Antibody variants against a Fusarium protein

The target is a Fusarium protein listed as "Chromosome 4, complete genome", possibly a single domain of it.

Target sequence: MAVITALQKYVREHVLVTWLTETFGGRDTGVWSIEELVGGKDGTWKVTSPEAITEDQQTILAEKSQPKRALTFGAKK

Starting antibody Fv, numbered sequentially along each chain: VH: QVQLVQSGAEVKKPGSSVKVSCKASGYTFTDSYISWVRQAPGQGLEWIGGIYIKYGVPNYNAKFQGRVTITVDKSTTTAYMELSSLRSEDTAVYFCARKSITGFERGLRVWGQGTTVTVSS VL: DIQMTQSPSSLSASVGDRVTITCKASQSIYDALAWYQQKPGKAPKFLIYAADERGSGVPDRFSGSGSGTDFTLTISSLQPEDFATYFCQQRHDASYTFGQGTKLEIK

Modelled complex:
């Protein structure tokens, strides 16, 4: 049964995709998917997955989406 | 805390099959991706495939397509890798290795001790 | 499959030296790179993930850097126990390809 999680914090696409791949398996398995949130800020995602993405996991994904040094917001995908 | 203990060395004839076991101890077995990696004598590491324990979904290196089967027995916390149609070039040490699927350390953190498989006459 | 090429294939160094090993991917893998250390007859030991994050218990003389296609493992002051073979591995896609290895020998 698939669960939907709306990630409200900024998460870079490749950070999210790599983590989902390592967590649930390759994208080609069909067990998870992502799409940009309608009406959300860039870097906010609707994730469909076998289990919910926990608040702790979301916090870590957002932290790993920040550069080692500051980056300007507005970078797309 | 988490340990991977593999079955003992095997000597096999060409054309036969080998099934290597990897017994996990620890409370996080279902939170695991178990990977199989081999190393021929004097050579580097080669990923064979792996399995997401919780979902029972294996994935394989295309090089081994059709010859490898990776399975798991949750009741004994043991993963298996079976390689069929053995050739002399399959002679190698076979390792199992584990990554937590919920953690953020993205790599093979825990390794079994290795199982030597020799394919000869 | 994403190819991973390490250089050099081998090098000799003395205790106390600063050593640099490189790994190149055939396409961008962002930061999805791991480094492992292996001594003869032993299973590999996990060192670095996400290109520059040390695994738990790994000495701080080991550092990783890079993103995209070019990556570096640096040992800042070589210790006797660091003589081993080092492997990189891409973890960007599910082919999980290893580099061919770099053997670090005592001079």
């Amino acid at each position: 049964m698939a669960v939907i999680t709306a990630l409200q914090k900024y998460v870079r696409e490749h950070v999210l995709v790599t983590w989902l791949t390592e967590t649930f398996g390759g994208r080609d398995t069909g067990v998870w998917s992502i799409e940009e949130l309608v009406g959300g800020k860039d870097g906010t995602w609707k994730v469909t997955s076998p289990e919910a993405i926990t608040e702790d996991q979301q916090t870590i994904l957002a932290e790993k989406s920040q550069p080692k040094r500051a980056l300007t917001f507005g970078a797309k995908k | 805390q988490v340990q991977l203990v593999q079955s003992g060395a095997e000597v096999k004839k060409p054309g036969s099959s080998v099934k290597v076991s990897c017994k996990a101890s620890g409370y996080t077995f279902t939170d695991s991706y178990i990977s199989w990696v081999r190393q021929a004598p004097g050579q580097g590491l080669e990923w064979i495939g792996g399995i997401y324990i919780k979902y029972g979904v294996p994935n394989y290196n295309a090089k081994f397509q059709g010859r490898v089967t990776i399975t798991v027995d949750k009741s004994t916390t043991t993963a298996y890798m079976e390689l069929s149609s053995l050739r002399s070039e399959d002679t190698a040490v076979y390792f199992c290795a584990r990554k937590s699927i919920t953690g953020f350390e993205r790599g093979l953190r825990v390794w079994g001790q290795g199982t030597t498989v020799t394919v000869s006459s | 499959d994403i190819q991973m090429t390490q250089s050099p294939s081998s090098l000799s160094a003395s205790v106390g030296d600063r050593v640099t090993i490189t790994c190149k991917a055939s396409q961008s893998i962002y930061d999805a790179l791991a480094w492992y250390q292996q001594k003869p007859g032993k299973a590999p030991k996990f060192l670095i993930y996400a290109a520059d994050e040390r695994g738990s218990g790994v000495p701080d003389r080991f550092s990783g850097s890079g993103s995209g296609t070019d990556f570096t493992l640096t040992i800042s002051s070589l210790q006797p126990e660091d003589f081993a073979t080092y492997f990189c591995q891409q973890r960007h896609d599910a082919s999980y390809t290893f580099g061919q290895g770099t053997k670090l020998e005592i001079k």

All structures and outcomes are computed rather than measured, with the effect of each replacement inferred from how a predictive model rates the interface.

Variant 1 makes the replacements light Y30->G in CDR-L1 and light Y49->I in the framework. The starting antibody, which serves as the working design, has no reliable placement on the target, so neither tyrosine has assignable contacts. Predicted binding is reduced. The variant cannot be placed either, and the two effects cannot be separated.

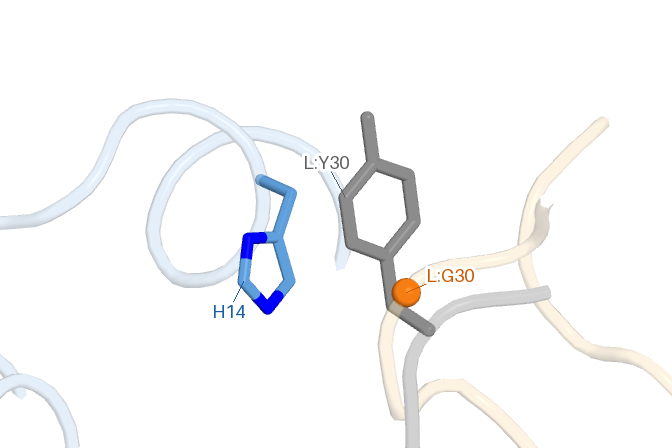
Light Y30->G near target H14, with the old side chain gray, the new one orange and target residues blue. Only one of the repeated predictions is pictured each time, with dashes for its possible hydrogen bonds; the text counts only contacts that most of the models share.

Variant 2 changes the same CDR-L1 tyrosine alone, as light Y30->N. This reduces predicted binding. The placement remains uncertain, so contacts offer no explanation, although a short side chain may offer too little surface here.

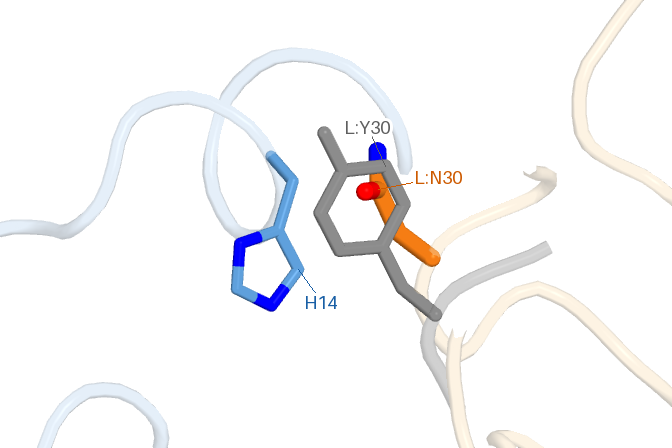
Light Y30->N, with target H14.

Variant 3 carries light D52->N in CDR-L2, where the aspartate's partners are likewise undefined. Predicted binding is reduced, and no dependable pose emerges. Asparagine keeps the size of aspartate but lacks its negative charge, which suggests that the charge is useful.

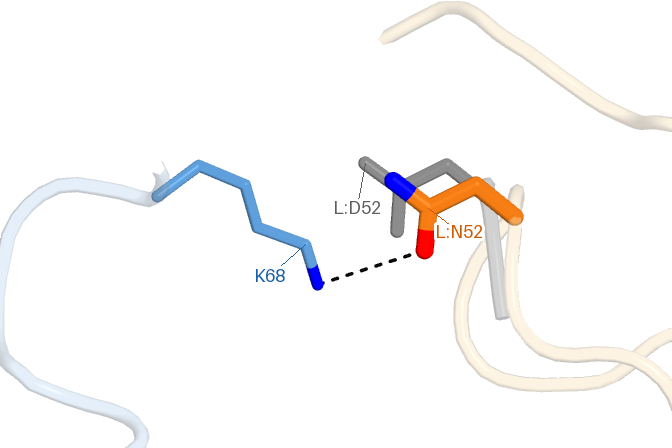
Light D52->N, with target K68.

Variant 4 combines heavy F104->I in CDR-H3 with light Y49->H, again at positions without assignable contacts. Predicted binding is essentially unchanged, and the starting antibody remains the working design. Neither new side chain touches the target consistently.

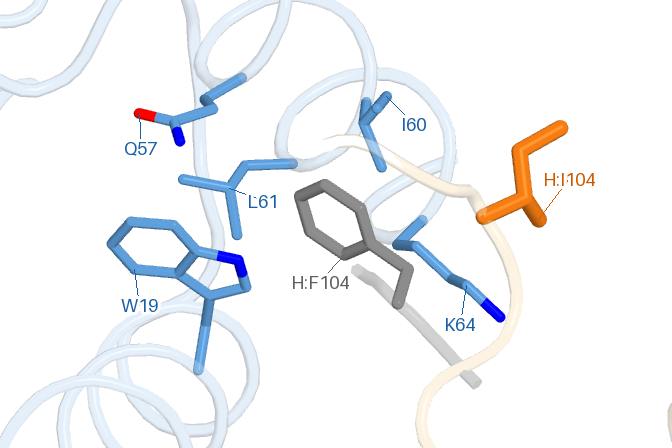
Heavy F104->I, with target W19, Q57, I60, L61 and K64.

Variant 5 introduces light R91->Y in CDR-L3, replacing an arginine whose contacts are undefined. Predicted binding is greatly improved, and this becomes the working design. The antibody now takes a definite pose, with light Y91 lying against target helix residues T18 and E22. A rigid aromatic ring probably fits this helical face better than a long, flexible, charged side chain.

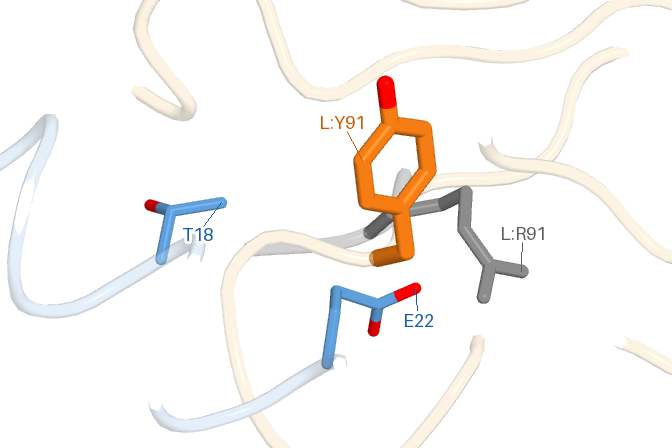
Light R91->Y, with target T18 and E22.

Variant 6 makes light D31->W in CDR-L1, where the aspartate has no consistent contact with the target. Predicted binding is sharply reduced. The antibody loses its definite pose, possibly because the bulky indole cannot be accommodated beside the interface, although the contacts do not establish a cause.

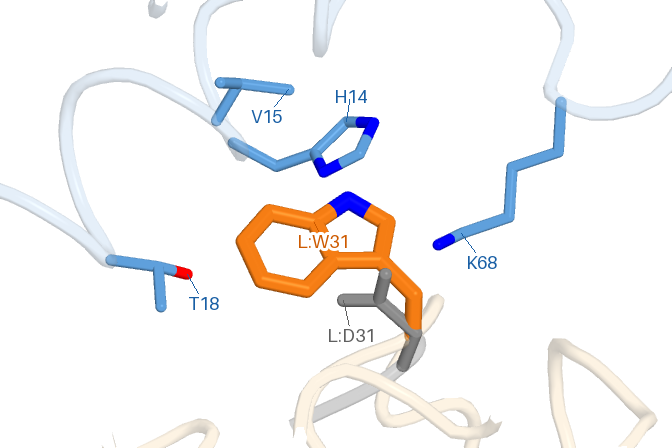
Light D31->W, with target H14, V15, T18 and K68.

Variant 7 pairs heavy K99->Y in CDR-H3 with light Y91->H. The lysine rests against target E22, forms a salt bridge with it and hydrogen bonds to its backbone, while the tyrosine covers target T18 and E22. Together the replacements greatly reduce predicted binding. No reliable pose remains. Disturbing two partners of target E22 at once is a likely cause, but their shares are unknown.

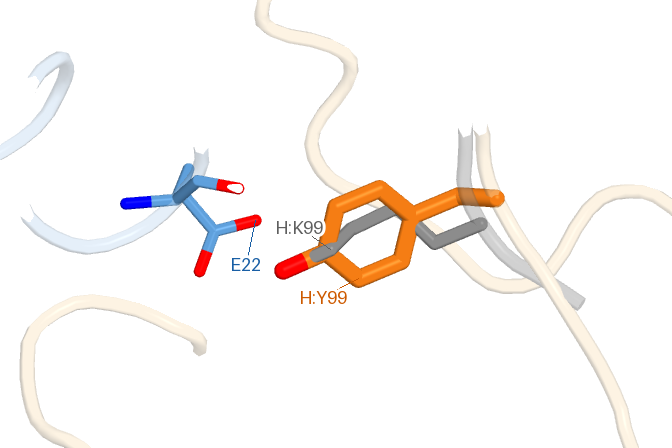
Heavy K99->Y, with target E22 and the variant laid onto the earlier design's pose.

Variant 8 contains light Y30->Q and, in CDR-L3, light H92->L. In the working design the tyrosine lies against target H14, and the histidine only grazes target T18. Predicted binding is strongly reduced. The antibody binds in a different pose, with light Q30 against target Y10 and a hydrogen bond between the backbones of light L92 and target D42. These contacts appear to be a poor substitute for the earlier arrangement.

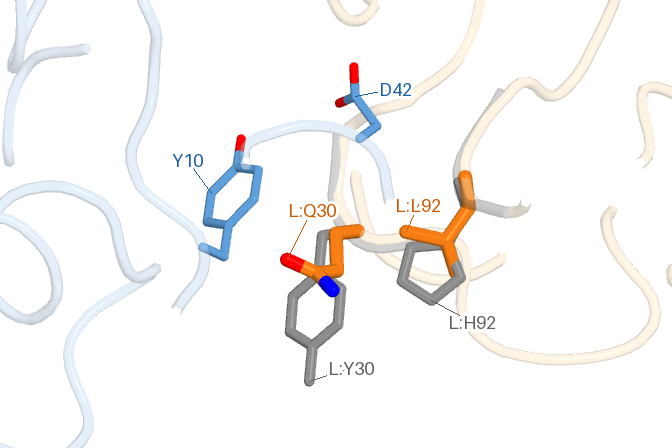
Light H92->L and Y30->Q, with target Y10 and D42 and the old binder laid onto the new pose.

Variant 9 makes heavy Y55->L in CDR-H2. The tyrosine packs against target F24 and P50 and hydrogen bonds to target E51. The result is a large reduction in predicted binding. Of these partners, leucine keeps only P50. Heavy Y52 also loses contact with target T21 and G25, and heavy G103 loses its hydrogen bond to target W19. New packing by heavy K54, V57 and R106 does not compensate. The tyrosine's broad ring and polar hydroxyl probably help seat the whole heavy chain.

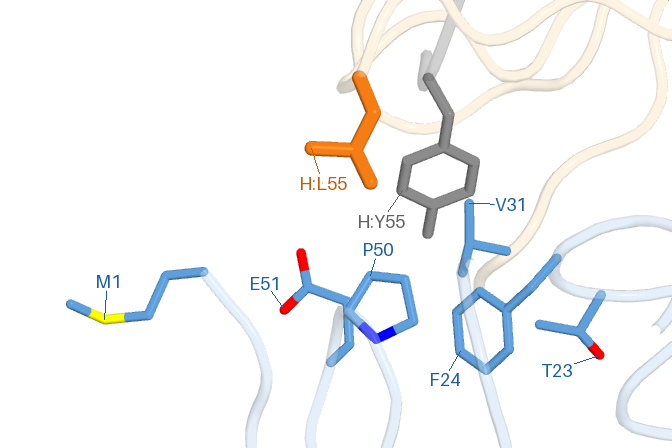
Heavy Y55->L, with target F24, V31, P50 and E51 among the residues drawn.

Variant 10 combines heavy Y55->E with light Y91->S, removing the rings that contact target F24, P50 and E51 and target T18 and E22, respectively. Predicted binding is greatly reduced. In a shifted pose, heavy E55 meets target V31 and P50, and light S91 hydrogen bonds to target E22, but heavy K99 loses its salt bridge. Lost aromatic packing and an added negative charge near target E51 may both contribute.

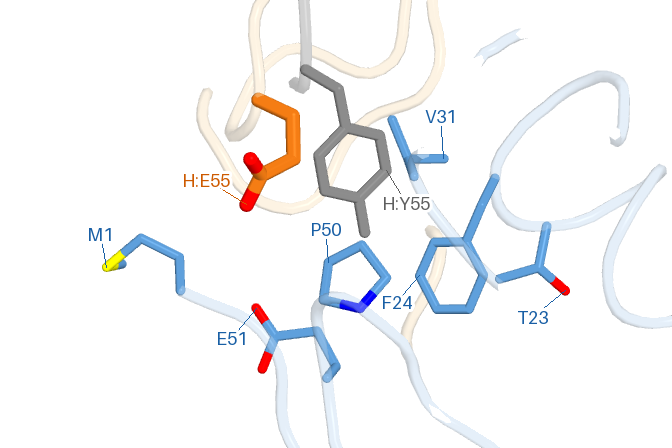
Heavy Y55->E, with target residues including F24, V31, P50 and E51.

Variant 11 changes CDR-H2 through heavy Y52->L and heavy K54->Y. The tyrosine hydrogen bonds to the backbone of target T21 and lies along target T23, F24 and G25, and the lysine forms a salt bridge with target E51. Predicted binding is severely reduced. The antibody can no longer be placed with confidence. Removal of the charge pair is a plausible cause, though it is not isolated here.

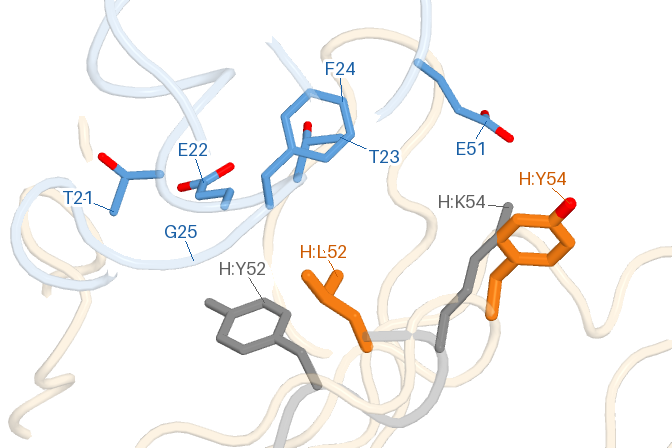
Heavy Y52->L and K54->Y, with target T21 through G25 and E51.

Variant 12 carries heavy G103->A in CDR-H3 and light Y96->R in CDR-L3. The glycine backbone hydrogen bonds to target W19, and the tyrosine hydrogen bonds to target E22. This pair greatly reduces predicted binding and leaves no dependable pose. The added methyl group may distort the heavy loop, or arginine may fit poorly beside target E22 despite its complementary charge.

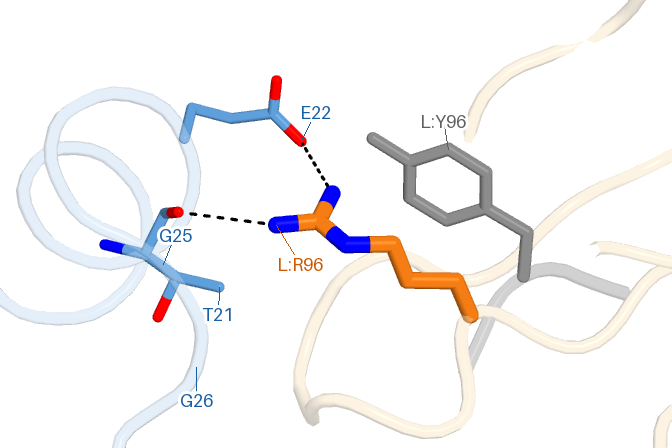
Light Y96->R, with target T21, E22, G25 and G26.

Variant 13 joins heavy Y55->L to heavy K99->R, altering the tyrosine at target F24, P50 and E51 and the lysine at target E22. Predicted binding is reduced, though less than with the leucine alone. Heavy R99 reproduces the lysine's interactions, while heavy L55 touches target V31 and P50. The pose shifts, and hydrogen bonds to target T21 and W19 disappear. Arginine thus seems acceptable at heavy 99, and the loss probably comes from the leucine.

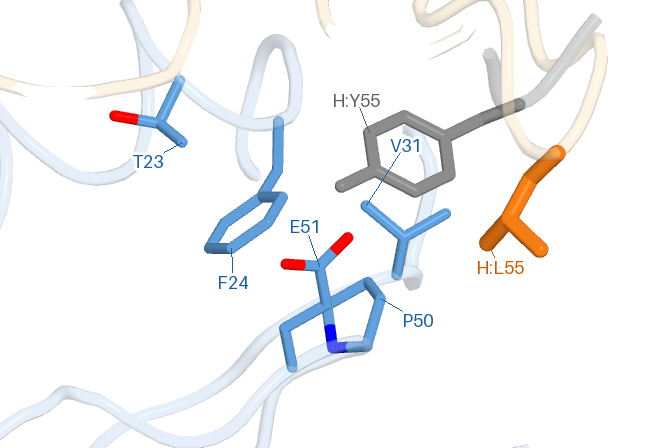
Heavy Y55->L, with target T23, F24, V31, P50 and E51.

Variant 14 makes heavy R106->P in CDR-H3 and light A94->S in CDR-L3. The arginine rests on target E22, and the alanine brushes target T21 and G26. Predicted binding is reduced, so variant 5 remains the working design. Proline hardly reaches target E22, and serine adds only a glancing contact with target D28. Thinner packing or a constrained CDR-H3 backbone could account for the loss.

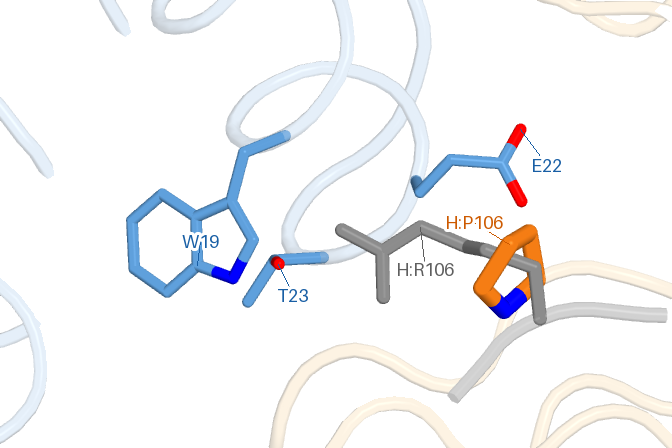
Heavy R106->P, with target W19, E22 and T23.

Variant 15 introduces heavy R106->F with light D93->N in CDR-L3. The arginine contacts target E22, whereas the aspartate just reaches target T21. Predicted binding is improved, and both replacements enter the working design. Heavy F106 keeps the packing against target E22 and extends it to target W19, while light N93 remains marginal. The new aromatic contact is the likelier explanation, but removing the light chain charge may also matter.

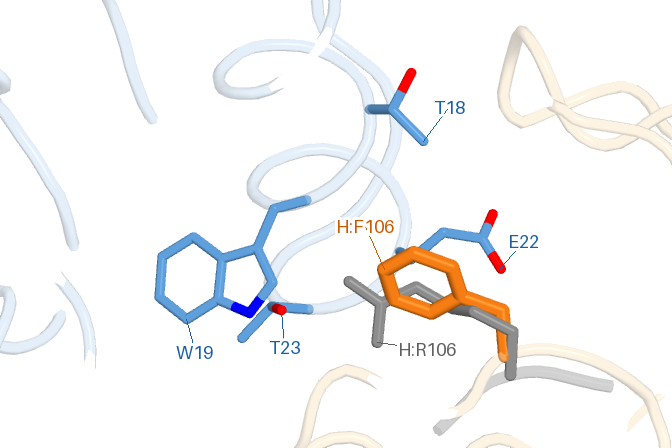
Heavy R106->F, with target T18, W19, E22 and T23.

Variant 16 carries heavy Y52->I and heavy P58->T, both in CDR-H2. The tyrosine hydrogen bonds to the target T21 backbone and covers target T23 through G25, and the proline has no consistent contact. The pair improves predicted binding and is carried forward. Heavy I52 packs only against target F24, and heavy T58 grazes target T29. Heavy Y55 gains packing against target E51, while heavy I101 leaves target T23. The contacts do not readily explain the gain, though the loop may settle better with a smaller side chain and no proline.

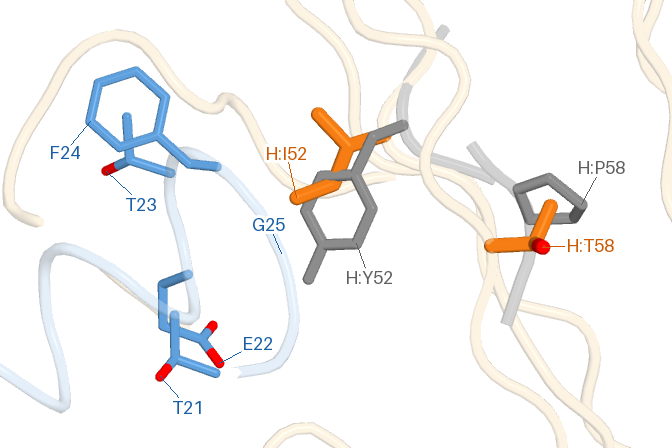
Heavy Y52->I and P58->T, with target T21 through G25.

Variant 17 combines heavy K54->N and heavy K99->W. These lysines form salt bridges with target E51 and E22, respectively, and the latter also hydrogen bonds to the E22 backbone. Predicted binding is greatly reduced. The pose becomes uncertain, consistent with a need for positive charge opposite these glutamates, although the bulk of tryptophan could also interfere.

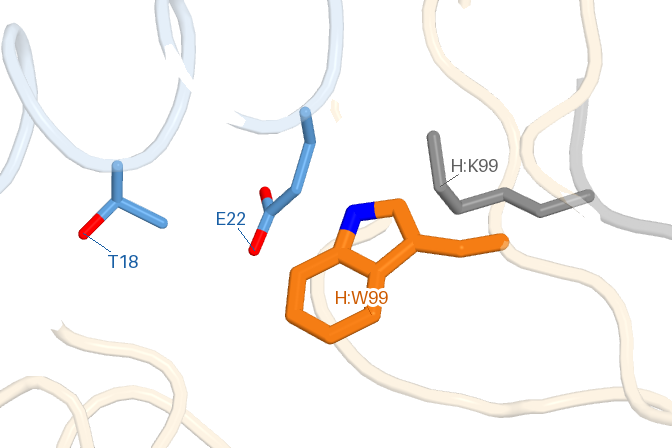
Heavy K99->W, with target T18 and E22.

Variant 18 makes heavy I52->V and light Y30->R, at residues that lie against target F24 and H14, respectively. Predicted binding is about the same, and the working design is kept. Each new residue retains its predecessor's partner, and heavy I101 regains contact with target T23. Valine apparently stands in for isoleucine, and the long arginine side chain may supply packing similar to that of tyrosine.

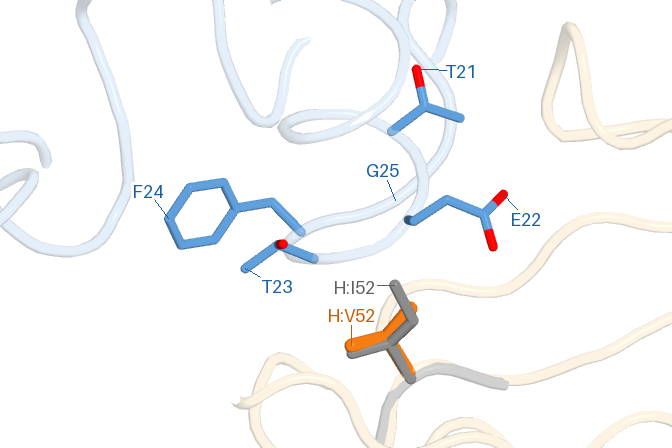
Heavy I52->V, with target T21 through G25.

The best design overall is variant 16, which carries heavy Y52->I, P58->T and R106->F together with light R91->Y and D93->N. Its predicted binding is greatly improved over the start, and its interface is modelled with confidence.

Final sequence: VH: QVQLVQSGAEVKKPGSSVKVSCKASGYTFTDSYISWVRQAPGQGLEWIGGIIIKYGVTNYNAKFQGRVTITVDKSTTTAYMELSSLRSEDTAVYFCARKSITGFEFGLRVWGQGTTVTVSS VL: DIQMTQSPSSLSASVGDRVTITCKASQSIYDALAWYQQKPGKAPKFLIYAADERGSGVPDRFSGSGSGTDFTLTISSLQPEDFATYFCQQYHNASYTFGQGTKLEIK

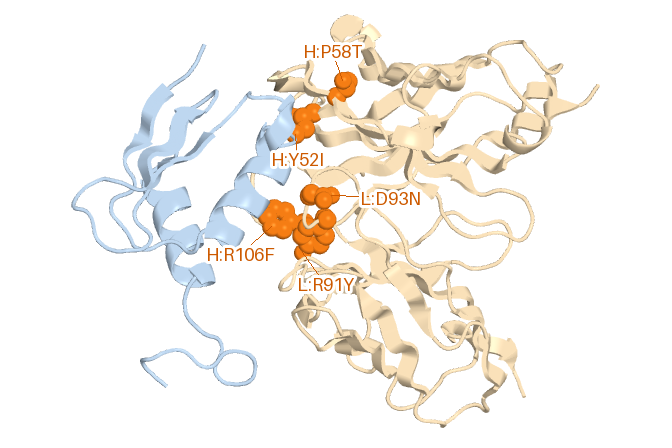
The final complex, with the target pale blue, the binder pale orange and side chains that differ from the start as orange spheres.

The predictions favor a binder that surrounds target E22 and covers the helix around it. This calls for lysine, or probably arginine, at heavy 99, a hydrogen-bonding tyrosine at light 96, and aromatic rings at light 91 and heavy 106 that extend to target T18 and W19. Heavy G103 adds a backbone hydrogen bond to target W19, and heavy F104 lies among target W19, Q57, I60, L61 and K64, though its importance in this pose is untested.

At the neighboring patch of target F24, P50 and E51, the predictions favor tyrosine at heavy 55, a positive charge at heavy 54 and isoleucine or valine at heavy 52, the last tested only alongside heavy T58. Heavy V57 covers target T29 and V31. Elsewhere, an acidic light 52 pairs with target K68, and tyrosine or arginine at light 30 reaches target H14. Single replacements argue against leucine at heavy 55, arginine at light 91, tryptophan at light 31 and asparagine at light 30 or 52. Paired replacements, with less certainty, argue against removing the charges at heavy 54 and 99, placing proline at heavy 106, or altering heavy G103 and light Y96.